Mutating a nanobody against a TNase-like protein

The target is a bacterial TNase-like domain-containing protein: MARKETVKKIVDGDTIETSVRKRPIRIEGIDTPEKGKPGYSEAKQALGKLLKGEKVTVTPVATDQYGRTVAKVKLGNALVNNLMKKHQKK

The starting nanobody, numbered sequentially along its chain: QVQLVESGGGLVRPGGSLRLSCAASGSLSDIVLLGWYRQAPGKQRELVARIFSDGITDYADSVKGRFTISRDNAKNAVYLQMNSLKPEDTAVYYCNARDLSDDYENYWGQGTQVTVSS

In silico complex, binder last:
């Protein structure tokens, strides 16, 4: 049975912090605008509207060079990256 | 600017069925999920069922196998088929839409009463 984690903070449009981990989680399969680029605030706000305070399932797949856990993140049965498609970088 | 209007509630005996409908007036151009929540007197509002923009569904454990959520994109509508109703399903049922645009994050209907009693 997969453990659910409460989303505590939206770091940016593809990165969150949860109740269970000290390190941020980079959501696999999502690539949203960086800080200072067009669309950054909109992507961060959209992820916040989707996840803040919600319980998510986190399945780690890697650790990146900055020490972030790269993970598949689900809201219920849905993959978060699929729900964020309209906010990807172009 | 979106209004959600629920219908289909009522009084039904245990074991009966109801179908709730929720119609949206206005644009739902960036709706990531549509769903149903319920609230019984003295309790917190709880998720019953939701359907995401990619067609994935979630159900509360208490309703799995008895309730089915569906949507009709042409009509901007979401439905909840409720079968094998129990007195514990008695609540006000609220339609919910979650929009990722900048204007609003959640839209709620006014609610429809479902009462299951012998």
């Amino acid at each position: 049975m997969a453990r659910k984690e409460t989303v505590k903070k939206i770091v940016d449009g593809d990165t969150i912090e949860t109740s269970v981990r000290k390190r941020p989680i980079r959501i696999e399969g999502i690539d949203t605008p960086e800080k200072g680029k067009p669309g950054y605030s909109e992507a961060k706000q959209a992820l916040g509207k989707l996840l803040k305070g919600e319980k998510v399932t986190v399945t780690p797949v890697a650790t990146d060079q900055y020490g972030r856990t790269v993970a598949k993140v689900k809201l219920g049965n849905a993959l978060v990256n699929n729900l964020m498609k309209k906010h990807q970088k172009k | 600017q979106v209004q959600l209007v629920e219908s289909g509630g009522g009084l039904v005996r245990p074991g009966g069925s109801l179908r709730l409908s929720c119609a949206a007036s206005g644009s739902l151009s960036d709706i990531v999920l549509l769903g149903w929540y319920r609230q019984a007197p003295g309790k917190q509002r709880e998720l019953v069922a939701r359907i995401f923009s990619d067609g994935i569904t979630d159900y509360a454990d208490s309703v799995k196998g008895r309730f089915t959520i569906s949507r009709d994109n042409a009509k901007n509508a979401v439905y909840l088929q409720m079968n094998s109703l129990k007195p514990e399903d008695t609540a006000v049922y609220y339609c919910n839409a979650r929009d990722l645009s900048d204007d609003y994050e959640n839209y709620w209907g006014q609610g429809t009463q479902v009462t299951v009693s012998s």

Every structure and binding effect here is predicted by computation, not measured.

Trial 1. The binder's Thr57 and Asp58 hydrogen-bond to target Asn77, with Asp58 also touching Gly76, while binder Leu100 rests against target Ala46 and Lys49. In predicted binding, is T57E/D58Y/L100I an improvement or a regression? Result: A large regression. No reliable bound structure emerges, and no single mutation can be blamed.

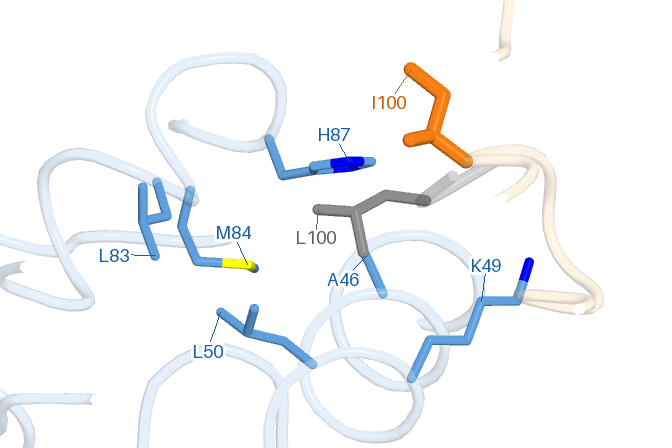
L100I overlaid on the earlier pose, old side chain gray and new orange, with target residues including Ala46 and Lys49 in blue. These views use one predicted model apiece and draw its polar contacts as dashes; the text goes by what most predictions agree on, which may be fewer bonds.

Trial 2. Binder Ile56 lies against target Asn77 and Ala78. The backbone of binder Ser101 hydrogen-bonds to target Lys49, which binder Tyr104 only grazes. Does I56T/S101D/Y104V help or hurt predicted binding? Result: It helps, and becomes the running best. Thr56 keeps the same neighbours, Asp101 hydrogen-bonds to target His87, and Val104 makes no lasting contact. Binder Asp54, Leu100 and Asp102 gain contacts with target Asn82, His87 and Lys49, respectively. Asp102 also no longer sits near target Glu42, so reduced charge repulsion may contribute.

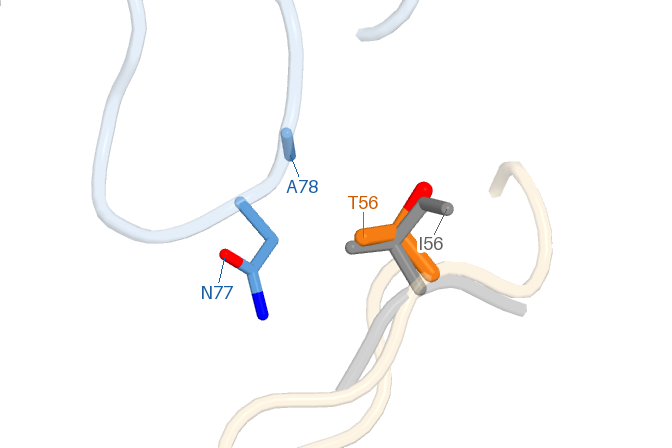
I56T beside target Asn77 and Ala78.

Trial 3. Target Lys86 forms a backbone hydrogen bond with binder Ser29 and a salt bridge with Asp30, while binder Asp102 has a backbone bond to target Lys49. Should we expect S29D/D30G/D102S to bind better or worse? Result: Neither; it is about the same, and is not kept. The Lys86 contacts largely vanish, while Ser102 preserves the Lys49 bond. An even outcome can hide opposing effects.

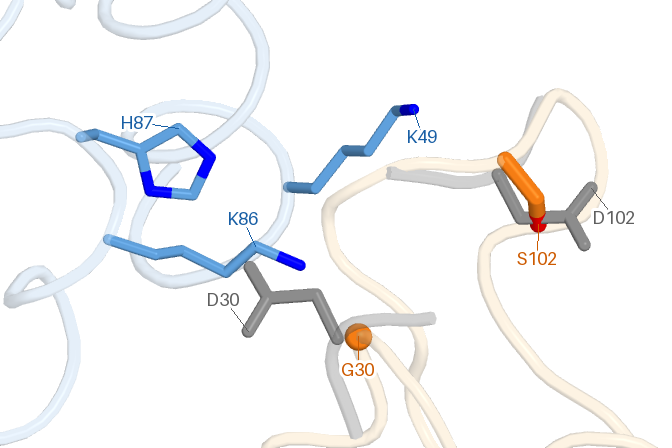
D30G and D102S with target Lys49, Lys86 and His87.

Trial 4. In the binder's CDR3 loop, Arg98 forms a salt bridge with target Glu54 and hydrogen-bonds to the backbone of target Leu50. How would R98Y change modelled engagement? Result: It weakens it greatly, leaving no trustworthy pose. Tyrosine probably lacks the positive charge and flexibility that suit this spot.

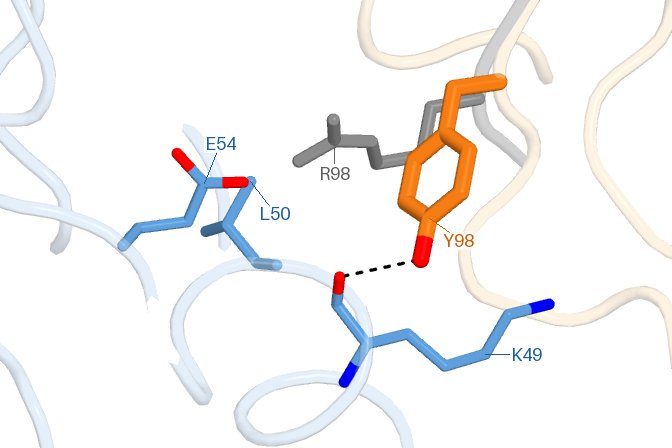
R98Y with target Lys49, Leu50 and Glu54.

Trial 5. Binder Val32 touches target Leu50 and Leu83, binder Asp54 meets target Asn82, and binder Thr56 lies on target Asn77 and Ala78. Is V32I/D54E/T56N a predicted improvement or a regression? Result: A large regression. Ile32 retains only Leu83, Glu54 stays on Asn82, and Asn56 adds a bond to the Asn77 backbone. Binder Asp58 loses its hydrogen bonds to Asn77, and binder Leu100 its bond to target Lys49, suggesting that the larger side chains disturb a close fit.

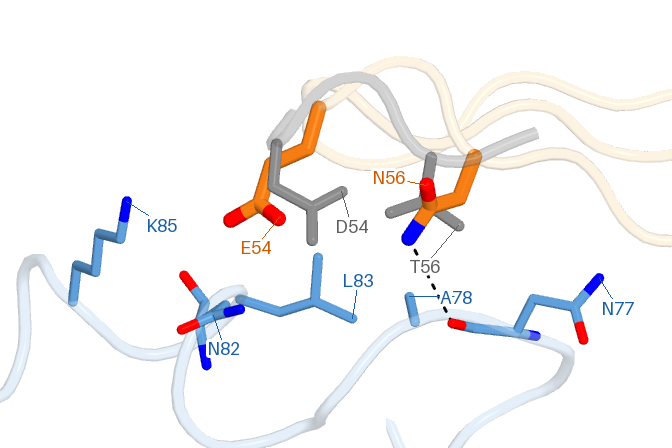
D54E and T56N with target Asn77, Ala78 and Asn82.

Trial 6. Binder Val32 and Thr56 start from those same contacts, and binder Asp101 hydrogen-bonds to target His87. Does V32I/T56N/D101S help or hurt predicted binding? Result: It hurts badly, and the binder cannot be placed with confidence. V32I and T56N recur from the previous trial, which casts suspicion on them without isolating either.

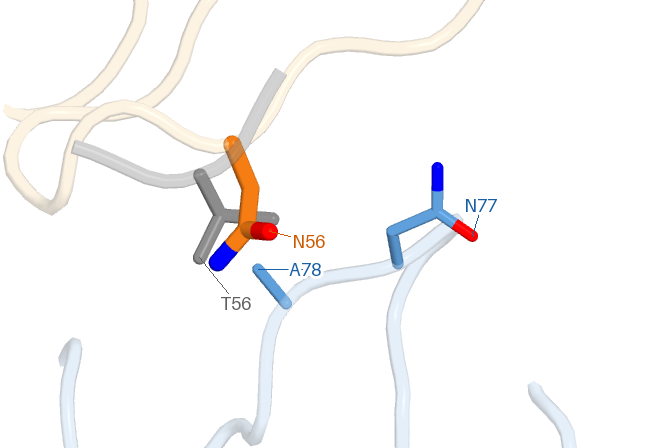
T56N beside target Asn77 and Ala78.

Trial 7. Ser53, in the binder's CDR2, just brushes target Leu83. If you ordered S53M, would you expect better or worse binding? Result: Worse; predicted binding drops. Methionine still only brushes Leu83, and binder Asp54 loses target Asn82, although binder Arg50 reaches target Leu75. The added bulk may unsettle its neighbour.

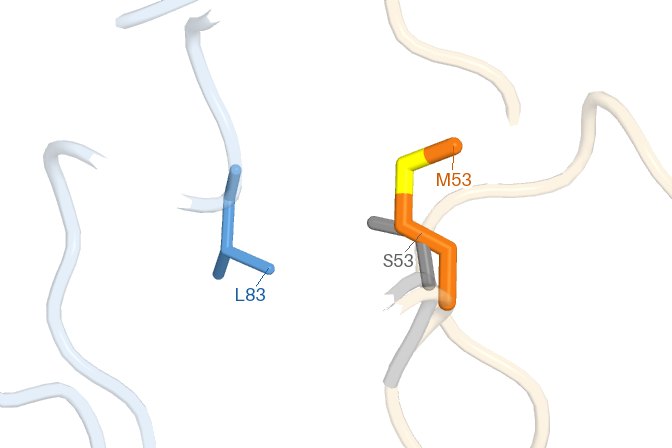
S53M near target Leu83.

Trial 8. Binder Asp30 pairs with target Lys86, binder Asp99 grazes target Lys49, and binder Asp101 bonds to target His87. How would D30N/D99E/D101L change modelled engagement? Result: It weakens it. Asn30 trades the salt bridge for a hydrogen bond, Glu99 finds no stable partner, and Leu101 only skims the target. Binder Leu100 also loses its Lys49 bond and His87 contact. Several small losses may add up.

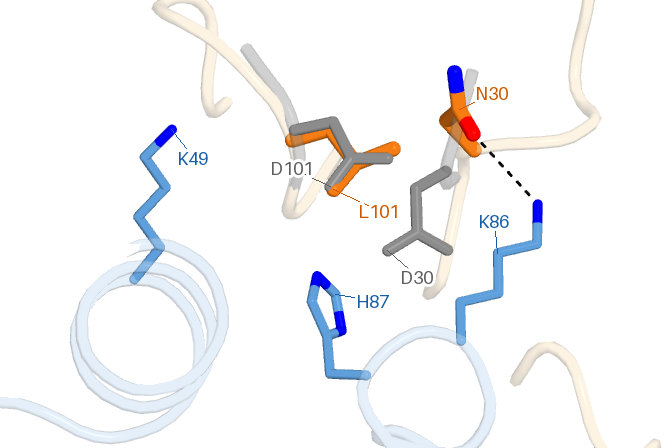
D101L and D30N with target Lys49, Lys86 and His87.

Trial 9. Binder Asp102 hydrogen-bonds through its backbone to target Lys49. In predicted binding, is D102S alone an improvement or a regression? Result: An improvement, and it joins the running best. The bond survives, while binder Leu100 and Asp101 lose target His87, so the contacts do not explain the gain. By comparison, S29D/D30G apparently cancels this benefit in trial 3, perhaps by releasing target Lys86.

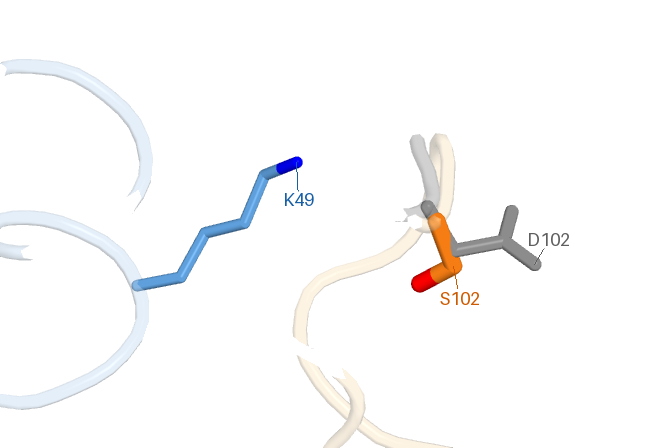
D102S beside target Lys49.

Trial 10. Asp58, in the binder's CDR2, touches target Gly76 and hydrogen-bonds to both backbone and side chain of target Asn77. Does D58T help or hurt predicted binding? Result: It hurts badly. Thr58 keeps only the bond to the backbone, and binder Asp54 loses target Asn82. A carboxylate can probably hold this target loop in a way that a single hydroxyl cannot.

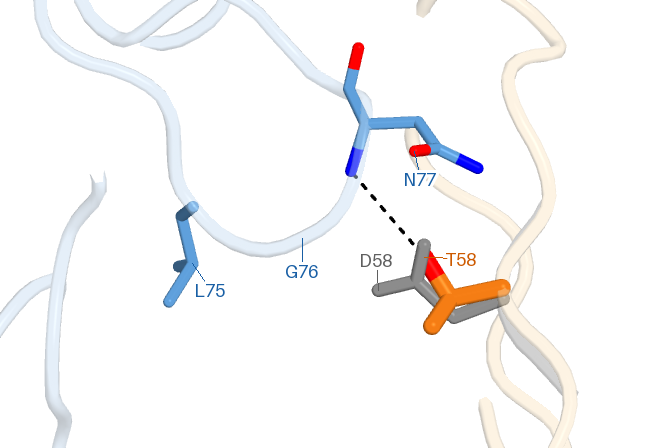
D58T with target Leu75, Gly76 and Asn77.

Trial 11. Val32, in the binder's CDR1, now touches target Leu50 and Leu83 only lightly. Should we expect V32S to bind better or worse? Result: Far worse in the prediction. Ser32 makes no persistent contact. Some new contacts appear elsewhere, but binder Ser29 and Asp58 lose bonds to target Lys86 and the Asn77 backbone. A small nonpolar group facing these leucines may help seat the binder.

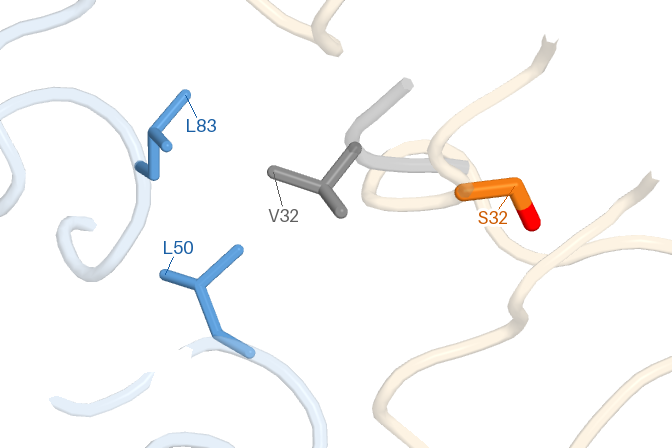
V32S with target Leu50 and Leu83.

Trial 12. With Ser102 now in the binder, its Ser53 still sits at the edge of target Leu83. How would S53M change modelled engagement here? Result: It weakens it. Methionine again adds no real packing, and binder Asp54 again loses target Asn82, supporting the idea that bulk here disturbs CDR2.

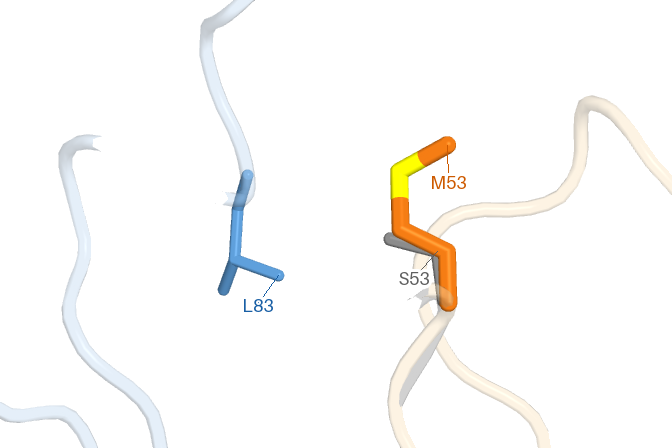
S53M beside target Leu83.

Trial 13. Binder Thr57 has a backbone bond to target Asn77, and binder Arg98 holds target Leu50 and Glu54. Binder Leu100 lies against target Ala46, Lys49 and Leu50, with a backbone bond to Lys49. Is T57I/R98K/L100F a predicted improvement or a regression? Result: An improvement, and all three mutations enter the running best. Ile57 and Phe100 keep the backbone bonds, with Phe100 resting on Ala46. Lys98 bonds to the Lys49 backbone and gives up the salt bridge, which thus appears dispensable here. Binder Arg50 and Asp54 gain packing against target Leu75 and Leu83, which may help, but the credit cannot be divided among the mutations.

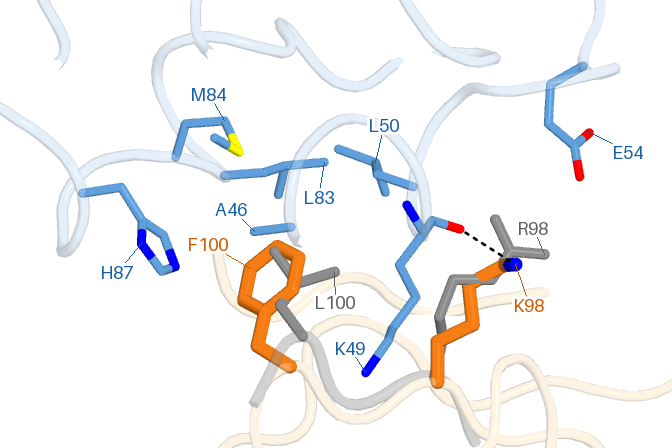
L100F and R98K with target Ala46, Lys49, Leu50 and Glu54.

Trial 14. Binder Val32 meets target Leu50 and Leu83, binder Arg50 meets target Leu75, and binder Ser102 bonds to target Lys49. Does V32F/R50P/S102P help or hurt predicted binding? Result: It hurts badly, and the binder docks differently. Phe32 lands on target Leu75, Ala78 and Leu83, Pro102 on target Ala46, Leu83 and Met84, and Pro50 has no regular partner. The bulky ring or the rigid prolines may be incompatible with the earlier fit.

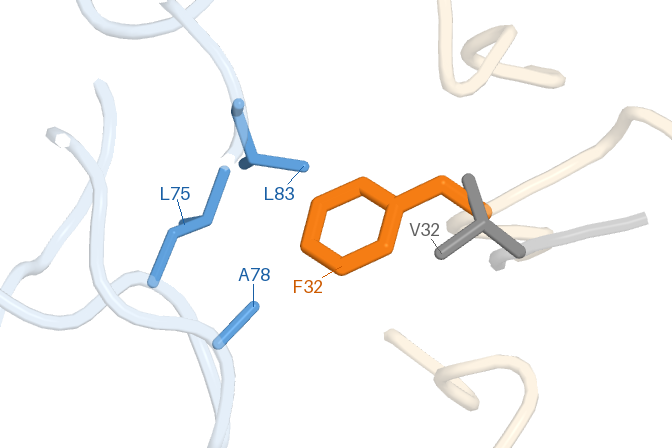
V32F with target Leu75, Ala78 and Leu83, the old binder overlaid on the new pose.

Trial 15. Binder Lys98 hydrogen-bonds to the backbone of target Lys49. Would you expect K98D to bind better or worse? Result: Far worse in the prediction, with no dependable pose. Aspartate cannot donate that bond and may repel target Glu54. Together with R98Y, this suggests a need for positive charge.

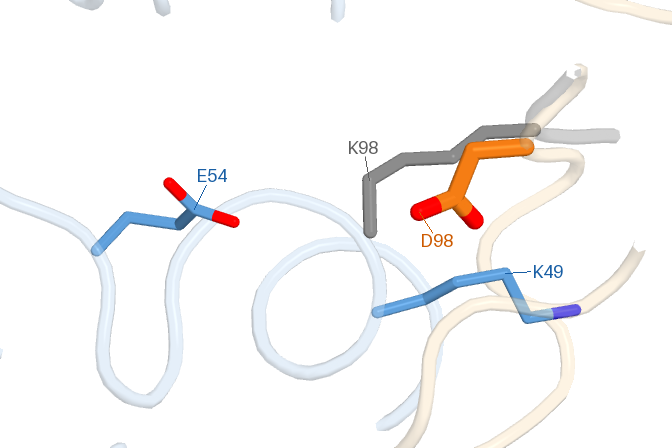
K98D overlaid on the earlier pose, with target Lys49 and Glu54.

Trial 16. Binder Asp54 touches target Asn82 and Leu83, binder Asp58 holds target Gly76 and Asn77, and binder Asp101 grazes target Lys86. How would D54N/D58Y/D101P change modelled engagement? Result: It weakens it greatly, and no convincing complex forms. Given trial 10, losing Asp58 is a plausible cause, though the other mutations may contribute.

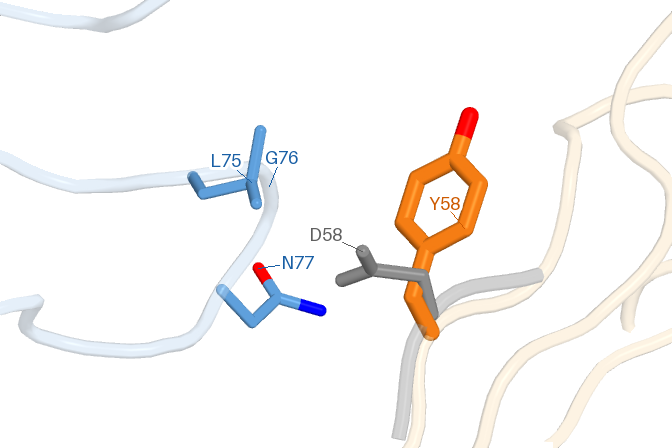
D58Y overlaid on the earlier pose, with target Leu75, Gly76 and Asn77.

Trial 17. Binder Phe52 covers target Leu75, Ala78 and Leu83, binder Ile57 bonds to target Asn77, and binder Phe100 contacts target Ala46 and Lys49. Is F52I/I57P/F100I a predicted improvement or a regression? Result: A large regression, with the binder's placement uncertain. Two aromatic rings are gone and proline has no backbone NH to donate; any of these changes could be responsible.

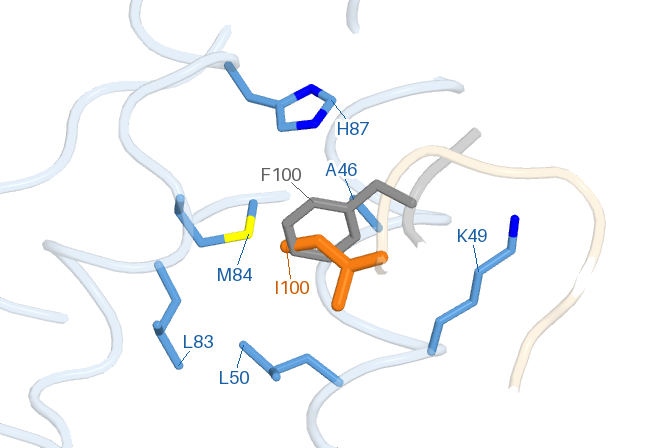
F100I with target residues including Ala46, Lys49 and Leu50.

The best design overall comes from trial 13 and carries I56T/T57I/R98K/L100F/S101D/D102S/Y104V. It is predicted to bind far better than the start, with moderate confidence in its modelled interface.

Its sequence: QVQLVESGGGLVRPGGSLRLSCAASGSLSDIVLLGWYRQAPGKQRELVARIFSDGTIDYADSVKGRFTISRDNAKNAVYLQMNSLKPEDTAVYYCNAKDFDSDVENYWGQGTQVTVSS

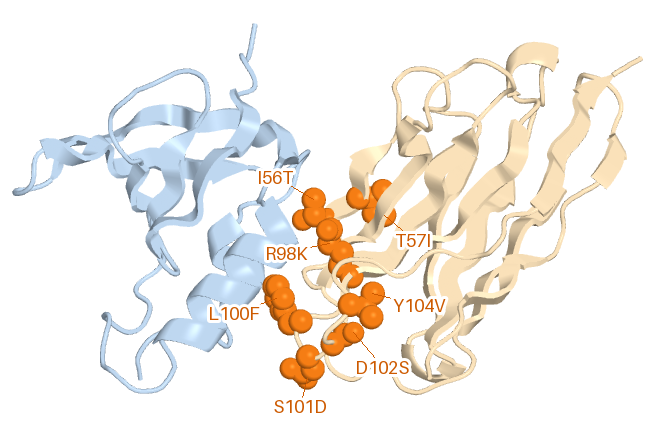
The final complex, target pale blue and binder pale orange, with side chains that differ from the start as orange spheres.

What does this target want from a binder? The predictions most clearly favor aspartate at binder position 58 to hydrogen-bond with target Asn77, lysine or arginine at 98 near target Lys49 and Glu54, and valine at 32 facing target Leu50 and Leu83. They also favor serine over aspartate at 102, in a stretch of CDR3 whose backbone holds target Lys49.

With support only from combined mutations, they favor keeping binder Phe52 on the target's nonpolar patch of Leu75, Ala78 and Leu83, binder Asp30 opposite target Lys86, binder Thr56 and Ile57 along target Asn77, and binder Phe100 on target Ala46. They disfavor methionine at 53, serine at 32, replacing Asp58 and removing the positive charge at 98, and, less certainly, larger residues at 32 and prolines in the contact loops.